Redesigning a minibinder against a GST C-terminal domain-containing protein

The target was a GST C-terminal domain-containing protein from Deuterostomia, possibly just one domain of it.

Target sequence: MAEQRNEIRSLACFFNAGNVKVNINSETKLPCMQCNGTSVSGLMSICTYLATTAGKAELVGKDAKSRALVGQWLEYRVTEVDRCHGEKDDINVFKELNSYLSTRTYFVGQQFSLADLLLYYGLHTKVNGLTYEEKEKYLHLSRWFDHVQRLQNTRQHLTEVTFSLNRLYAGYIPH

Starting binder sequence: MYSEKGVEILREYVEIALEINGKSARRAFEEGRDDYIVRRYLNNEEVREELKKYLSKEQIIKLAKELVFSEEFQ

Co-folded model of the target and the binder:
């Protein structure tokens, strides 16, 4: 799909990779990225390759536990985020993630990781579609989303999502 | 009788999976998708390959199901 290919290109840009060629295998439905004569298949494998090549392997997890946590959030994205087909499913995702983030700055550990980046990309259309009232209702999710989109090189070509009708109160929460 | 080491490793990663994807894991087991769950919800290839040193695929599925529905993780 064009959206999945655009996401892989955004990931490549985030990790400062050169030109990459991206195709979706019609039988497996998996993305395949060609970079420097190497072919890598599957989103997690692609992210691992890009992160390792950029010297940022810690973003996919420094130890086995962190890598398992990142992997579980990718699974959540595939099963709960990407396969949502209606307002009810979206509401469940928003409620669950908002609750999870109520005591956390990032999805894995105390630092930005691939889990944050992949969930940001997967949620962008859904969060952009929320009203300001809904964004205030999901306060922790909104704080997290706004934070991630303002980090260096994460947003790329994506529309900046606004979190306030009044620019004087634009989503800032002093904590 | 399960390998004590295998049980220790499996319990740790079941806890991680249930923290994030417990609803999906329980739903899949209830729907009889046991084999698929081991691949998807314990979903780290390095963890699966490590577990296979100590537990058979059948033991992993059986024990994971027992842990998922235990009171500890309800």
């Amino acid at each position: 799909m064009a959206e999945q290919r655009n996401e892989i290109r955004s990931l490549a840009c985030f990790f400062n990779a050169g030109n990459v060629k991206v195709n979706i295998n019609s039988e497996t439905k998996l993305p395949c990225m060609q970079c420097n004569g190497t072919s890598v298949s599957g989103l997690m494998s692609i992210c691992t390759y890009l992160a390792t090549t950029a010297g940022k392997a810690e973003l996919v997890g420094k130890d086995a536990k962190s890598r398992a946590l990142v992997g579980q959030w990718l699974e959540y994205r595939v099963t709960e985020v990407d396969r949502c087909h209606g307002e009810k499913d979206d509401i469940n995702v928003f409620k669950e993630l908002n609750s999870y983030l109520s005591t956390r700055t990032y999805f894995v550990g105390q630092q930005f990781s691939l889990a944050d980046l992949l969930l940001y990309y997967g949620l962008h259309t859904k969060v952009n579609g929320l009203t300001y009232e809904e964004k205030e209702k999901y306060l922790h999710l909104s704080r997290w989303f706004d934070h991630v989109q303002r980090l260096q090189n994460t947003r790329q070509h994506l529309t900046e999502v606004t979190f306030s009708l009044n620019r004087l109160y634009a989503g800032y929460i002093p904590h | 009788m399960y390998s004590e080491k295998g049980v220790e490793i499996l319990r740790e990663y079941v806890e991680i999976a249930l923290e994030i994807n417990g609803k999906s894991a329980r739903r899949a087991f209830e729907e009889g998708r046991d084999d698929y769950i081991v691949r998807r919800y314990l979903n780290n290839e390095e963890v699966r390959e490590e577990l296979k040193k100590y537990l058979s695929k059948e033991q992993i599925i059986k024990l994971a199901k027992e842990l998922v529905f235990s009171e500890e993780f309800q």

All structures and binding outcomes here came from computational prediction, and none was measured in an experiment.

The first step was E19Q+R27P. Relative to the starting design, which served as the first template, predicted affinity fell sharply. On the binder's first helix, E19 had formed a salt bridge with target R104, and R27 another with target E80. The variant could not be placed reliably on the target. Both charges were gone, and proline tends to disrupt a helix, so either change could have been responsible.

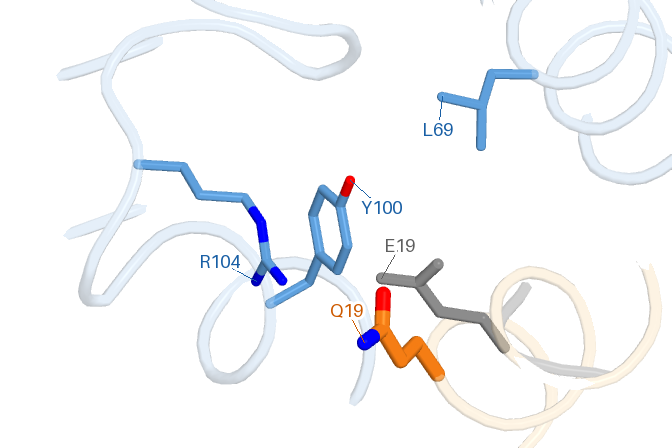
E19Q near target L69, Y100 and R104, with the old side chain in gray, the new one in orange and target residues in blue. Only one of the repeated predictions is pictured each time, with dashes for its possible hydrogen bonds; the text follows the consensus of the predictions, so the two can differ.

Carrying S24K+N43D+N44W, the binder was expected to attach less firmly. S24 had hydrogen-bonded to target E80, whereas the lysine lay against target T79. In the loop after the binder's second helix, N43 had hydrogen-bonded to the backbone of target G71, and the aspartate found no lasting partner. Tryptophan at 44 covered target A68, G71 and Q72, where asparagine had only grazed the surface, but the extra packing did not translate into a net gain.

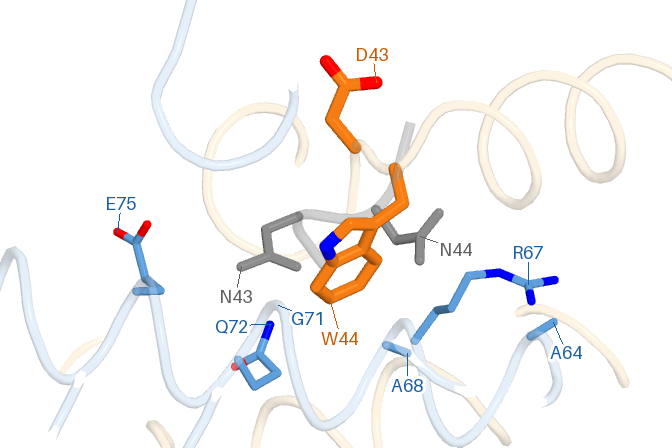
N43D and N44W beside target A64, R67, A68, G71, Q72 and E75.

When E19D+Y41V+N44R was modeled, the complex was severely destabilized, with no dependable binding mode left. Binder Y41 had only brushed target Q72, and N44 had skimmed target R67 and A68. The shorter aspartate at 19 may have struggled to reach target R104, and an arginine at 44 could have been repelled by target R67, but these effects could not be separated.

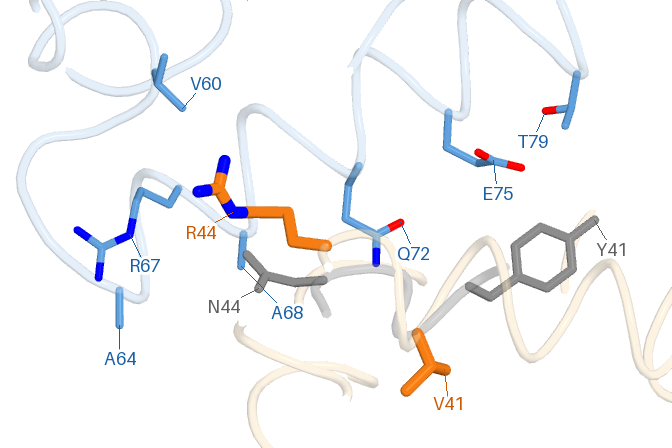
Y41V and N44R near target R67, A68, Q72 and E75.

Introduced into the template, S24E+R27K+R40N was a predicted setback for binding. Glutamate at 24 put a negative charge beside target E80, where serine had made a hydrogen bond, and lysine at 27 did not keep the arginine's salt bridge to that residue. On the second helix, R40 had paired with target E75, albeit close to the like charge of target R83; asparagine hydrogen-bonded to target Q72 instead. The binder probably lost its electrostatic match to this acidic patch.

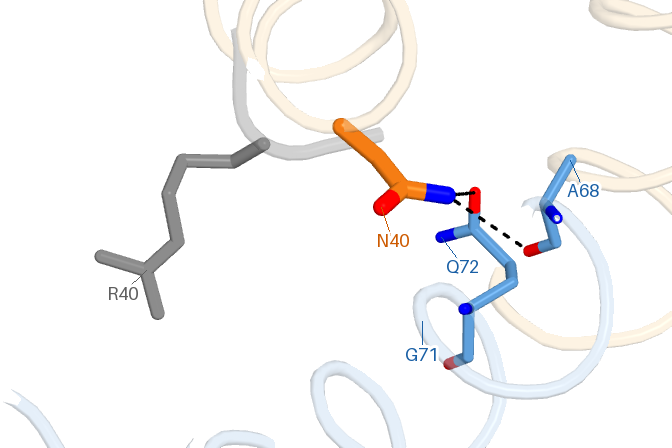
R40N with target A68, G71 and Q72, the old binder superposed on the new pose.

With Y13N+I16V+N21Q in place, the template was by far the better predicted binder, and the variant had no reliable placement. Binder Y13 had rested on target A68, and I16 on target K65, A68 and L69. N21 had hydrogen-bonded to both the side chain and backbone of target Q72 while lying against target Y76. Trimming the hydrophobic surface while lengthening such a closely fitted amide plausibly disturbed the whole face of the first helix.

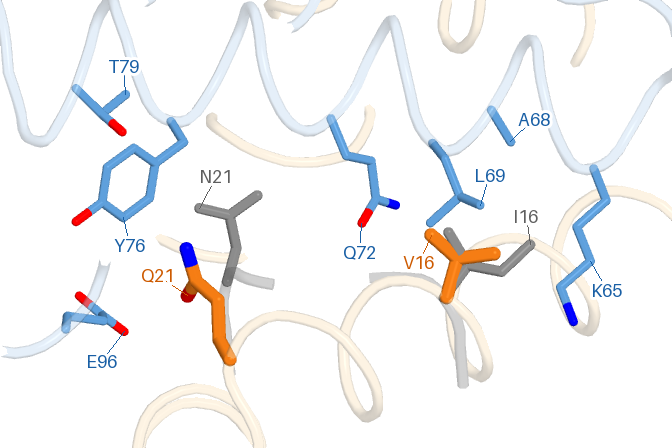
I16V and N21Q among target K65, A68, L69, Q72 and Y76.

Next came Y2F+A17V+I20V, and predicted binding improved greatly. Binder residue 2 stayed clear of the target. Valine at 17 packed against target Q72, as alanine had, but with more bulk. Valine at 20 kept target Q72 and W73 and gave up the isoleucine's contact with Y76. Binder E19 also gained packing and a hydrogen bond with target Y100. Adding volume at 17 and removing it at 20 may have seated the helix better. This design became the template.

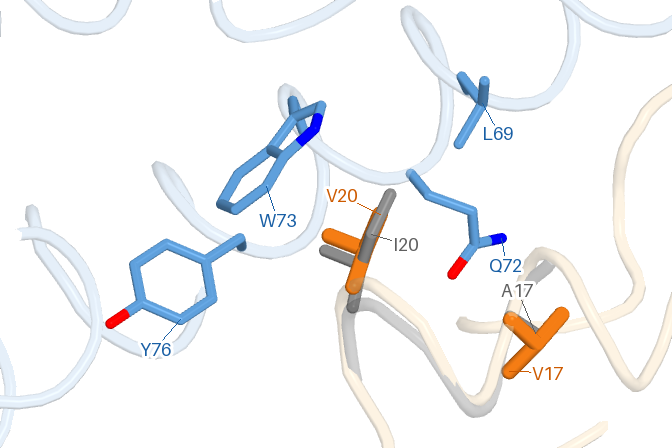
A17V and I20V facing target L69, Q72, W73 and Y76.

For A25V+D35E+R48L, computed affinity rose again, and all three changes were carried forward. These positions, on the binder's first, second and third helices respectively, had no persistent contact with the target before or after. Elsewhere, binder R40 now packed against target T79, and binder Y41 against target E75. The benefit was presumably indirect, perhaps a small adjustment in how the second helix was presented.

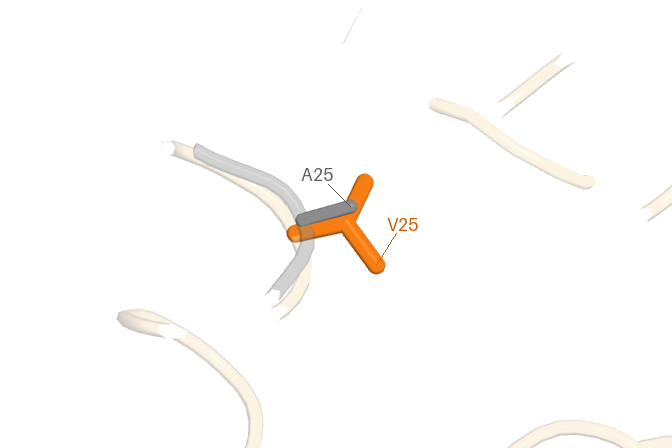
A25V, with no target residue near enough to be drawn.

With S3N+I37V, the binder was predicted to hold the target more firmly, and this became the new template. Residue 3 lay in the binder's N-terminal loop and residue 37 in its second helix. Neither engaged the target in either form, so the contacts did not explain the gain.

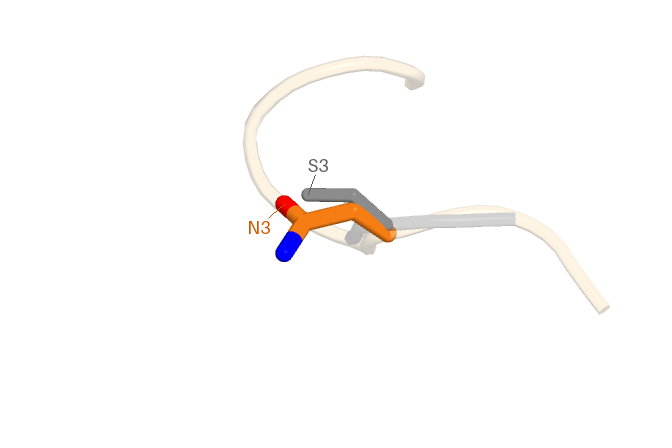
S3N, with no target residue close enough to show.

Modeling V17F+N44K gave a much less stable complex. Phenylalanine still packed against target Q72, as valine had, and the lysine lay on target G71, where N44 had only skimmed target R67 and A68. Binder Y13 settled onto target A68, while binder E46 lost its packing against target A64. The aromatic ring may have been too large for the space beside Q72, though a positive charge near target R67 could also have hurt.

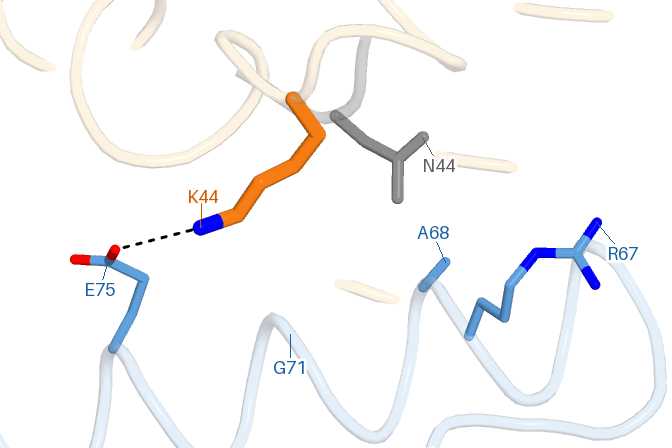
N44K near target R67, A68, G71 and E75.

Y13F+V20M+E46D proved a major setback for predicted binding, leaving no trustworthy pose. By then binder Y13 made only glancing contact with target A68 and Q72. V20, however, had sat against target Q72 and W73, and E46, on the third helix, had packed on target A64 and formed a salt bridge with target R67. Methionine may have crowded the first site, and aspartate may have fallen short at the second.

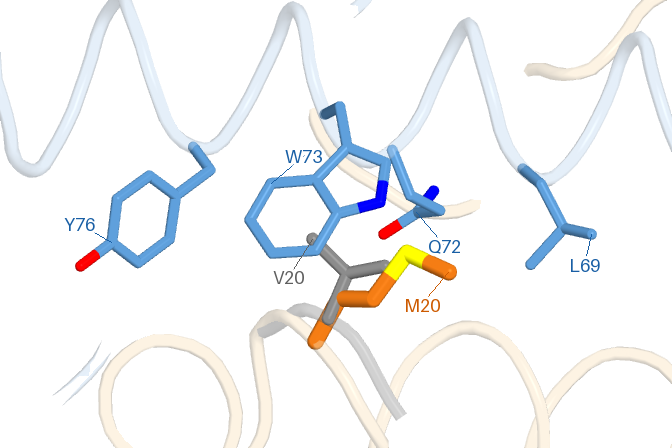
V20M beside target L69, Q72, W73 and Y76.

After V17A+V20I, the variant was predicted to bind far more weakly than the template. This step restored the starting residues at both positions. Alanine scarcely reached target Q72, while isoleucine spread beyond target Q72 and W73 to L69 and Y76. Touching more of the target was evidently no advantage, and the longer side chain may have propped the helix out of its best position. The reversal tied the earlier gain to the valine pair, without showing which mattered more.

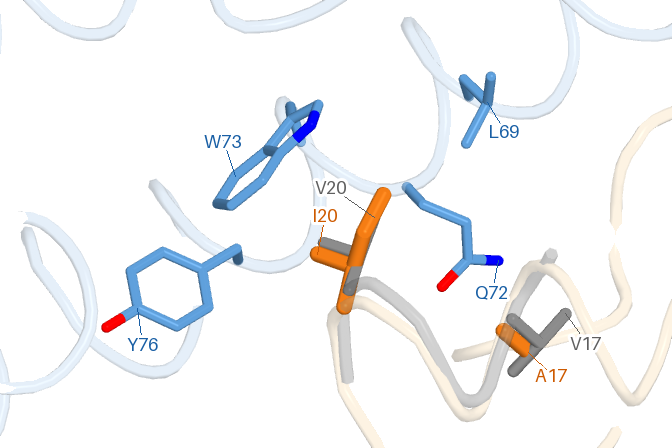
V17A and V20I against target L69, Q72, W73 and Y76.

The following step was I16N+N21F+R40M, and modeled binding worsened drastically, with no credible placement of the binder. Asparagine put a polar group where I16 had covered target K65, A68 and L69. Phenylalanine could not reproduce the hydrogen bonds from N21 to target Q72, and methionine lacked the charge that had paired R40 with target E75. Any of these losses might have been enough.

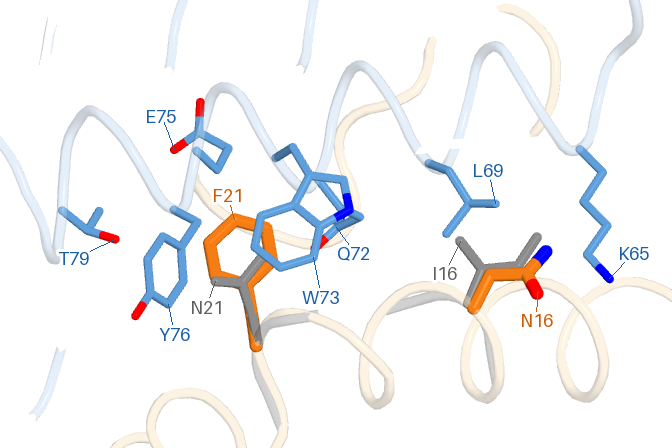
I16N and N21F near target K65, L69, Q72 and Y76, the variant superposed on the earlier design's pose.

For V17H+N21G+R40H, predicted affinity dropped steeply, and the binder's position was again uncertain. Binder V17 and N21 had both engaged target Q72. Histidine brought a bulky polar ring to 17, while glycine removed the hydrogen-bonding side chain at 21 and may have loosened the helix. Histidine at 40, shorter than arginine and mostly uncharged, was probably a poor partner for target E75.

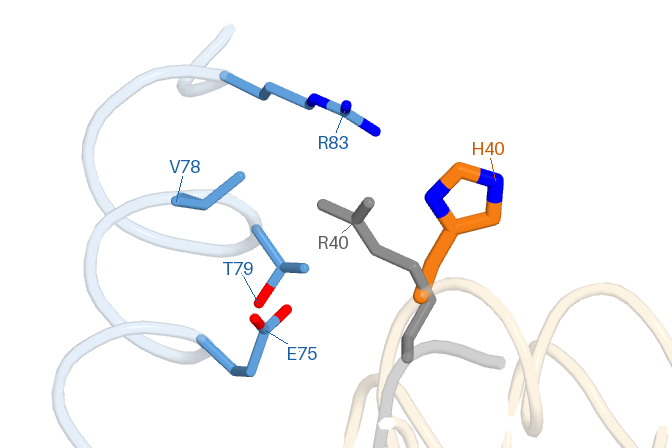
R40H near target E75, V78, T79 and R83.

Carrying V20I+N21H+R40K, the binder was expected to attach far less firmly, and no convincing pose emerged. These were milder changes: isoleucine added one carbon beside target Q72 and W73, histidine could still form hydrogen bonds, and lysine kept a positive charge for target E75. The result suggested that exact shape mattered here as well as chemical class. Every replacement of binder N21 had now accompanied an unresolved pose, though always alongside other changes.

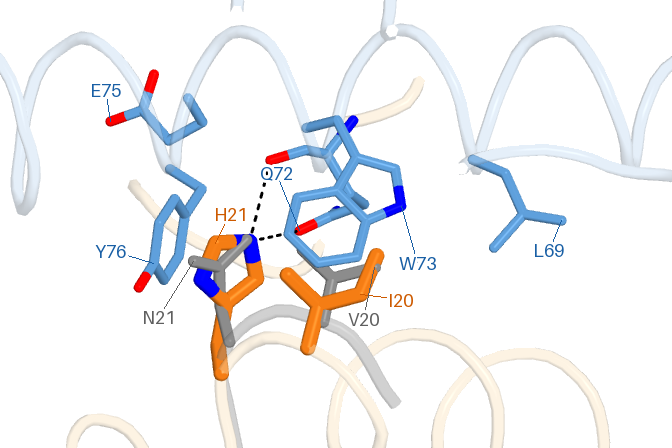
V20I and N21H with target L69, Q72, W73, E75 and Y76.

When V17N+E19D+Y36E was modeled, the complex was strongly destabilized. Asparagine at 17 kept the packing against target Q72 and even added a hydrogen bond. Aspartate at 19, however, lost the glutamate's salt bridge to target R104 and its hydrogen bond and packing with target Y100, consistent with a side chain too short to reach. Glutamate at 36 gave up the tyrosine's faint contact with target T79 and R83, and binder E46 slipped off target A64.

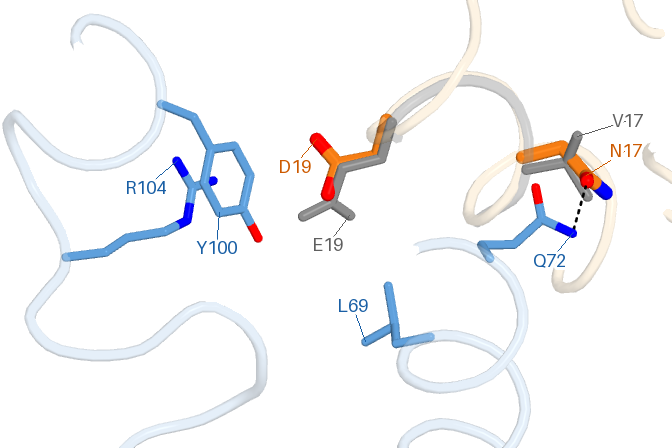
V17N and E19D near target L69, Q72, Y100 and R104.

K23R+Y36P was roughly neutral for predicted binding, so the template was retained. Binder K23 had formed a salt bridge with target E96, and arginine kept it while also reaching target E80. Proline at 36 made no lasting contact with the target, and binder E46 again lost target A64. Either these gains and losses were all minor or they offset one another.

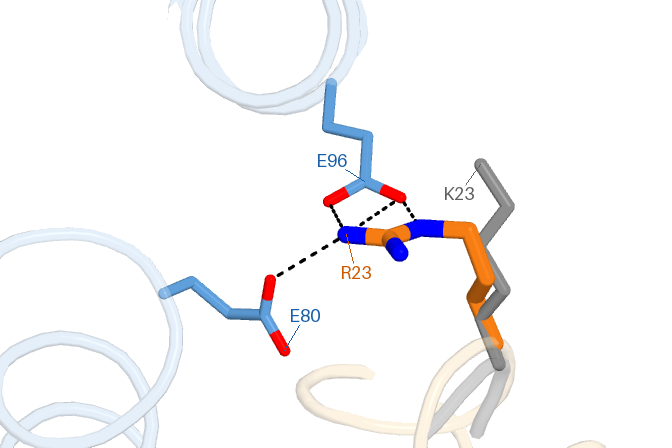
K23R with target E80 and E96.

With F2Y+S24A+V38A, the variant about matched the template in predicted binding and was not adopted. Binder residues 2 and 38 remained away from the target, while binder Y13 gained packing on target A68. Alanine at 24 only grazed target E80, so the serine's hydrogen bond appeared dispensable in this combination. The return to tyrosine at 2 also suggested that Y2F had contributed little earlier.

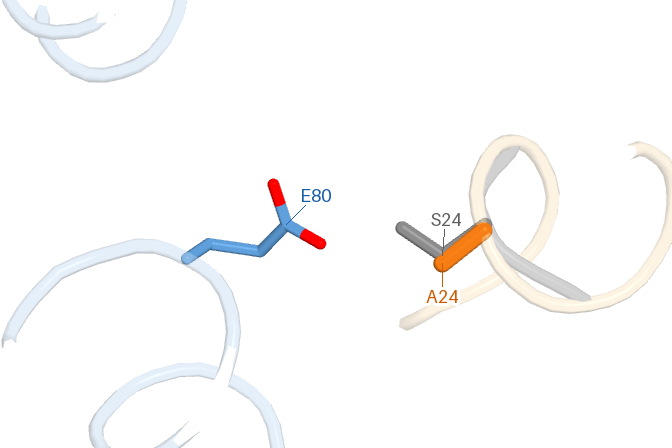
S24A next to target E80.

Then came I16A+E46L, and predicted binding weakened. Alanine still touched target A68 and L69 but no longer reached K65. Leucine packed against target R67 without the glutamate's salt bridge, and lost target A64. Binder Y13 gained contact with target A68, yet the smaller hydrophobic surface and missing charge pair together probably outweighed that. The template was kept.

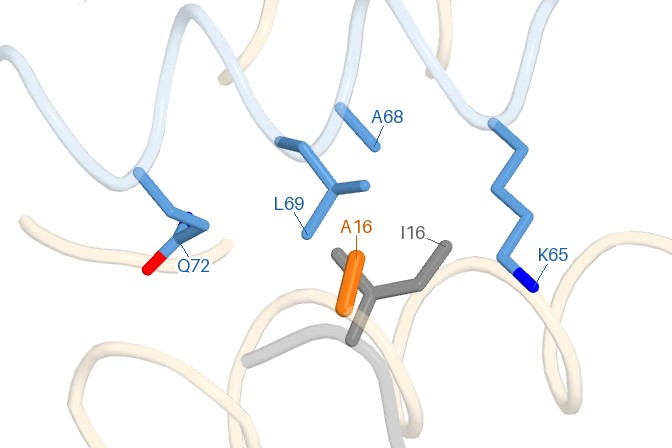
I16A facing target K65, A68, L69 and Q72.

The best design was therefore the template from the eighth step, carrying Y2F+S3N+A17V+I20V+A25V+D35E+I37V+R48L. It was predicted to bind far better than the starting design, with a confidently modeled interface.

Final binder sequence: MFNEKGVEILREYVEIVLEVNGKSVRRAFEEGRDEYVVRRYLNNEEVLEELKKYLSKEQIIKLAKELVFSEEFQ

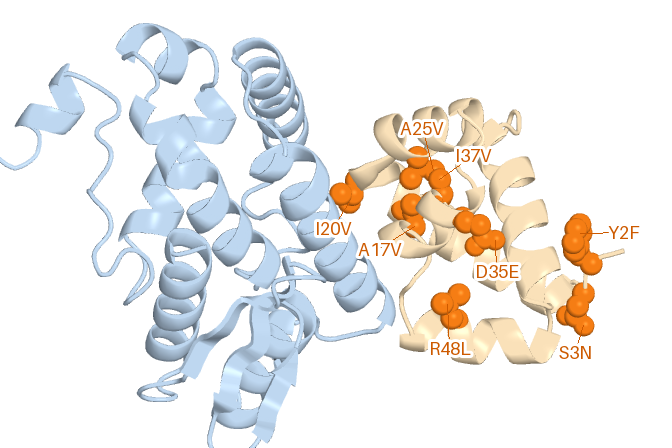
The whole final complex, with the target in pale blue, the binder in pale orange and side chains that differ from the start as orange spheres.

For this target, the predictions favored a closely fitted first helix laid across target K65, A68, L69, Q72, W73 and Y76. At the binder's core positions, that meant a sizable aliphatic residue such as isoleucine at 16, valines at 17 and 20, and asparagine at 21 to hydrogen-bond with target Q72. The backbone of binder Y41 also hydrogen-bonded to Q72 in the final model.

Around that core, the predictions favored long charged side chains on the binder: glutamate at 19 for target Y100 and R104, arginine at 40 for target E75, glutamate at 46 for target R67, and lysine or arginine at 23 for target E96. A small residue, serine or alanine, suited position 24 beside target E80.

They disfavored side chains larger than valine at 17 or 20, a return to alanine at 17, replacements of N21 or R40, glutamates shortened to aspartate, charge at 24, and large residues at 44. Because every step combined changes, these preferences remained inferences about individual positions. Extra contacts alone did not ensure better predicted binding, and some of the gains came from residues away from the interface.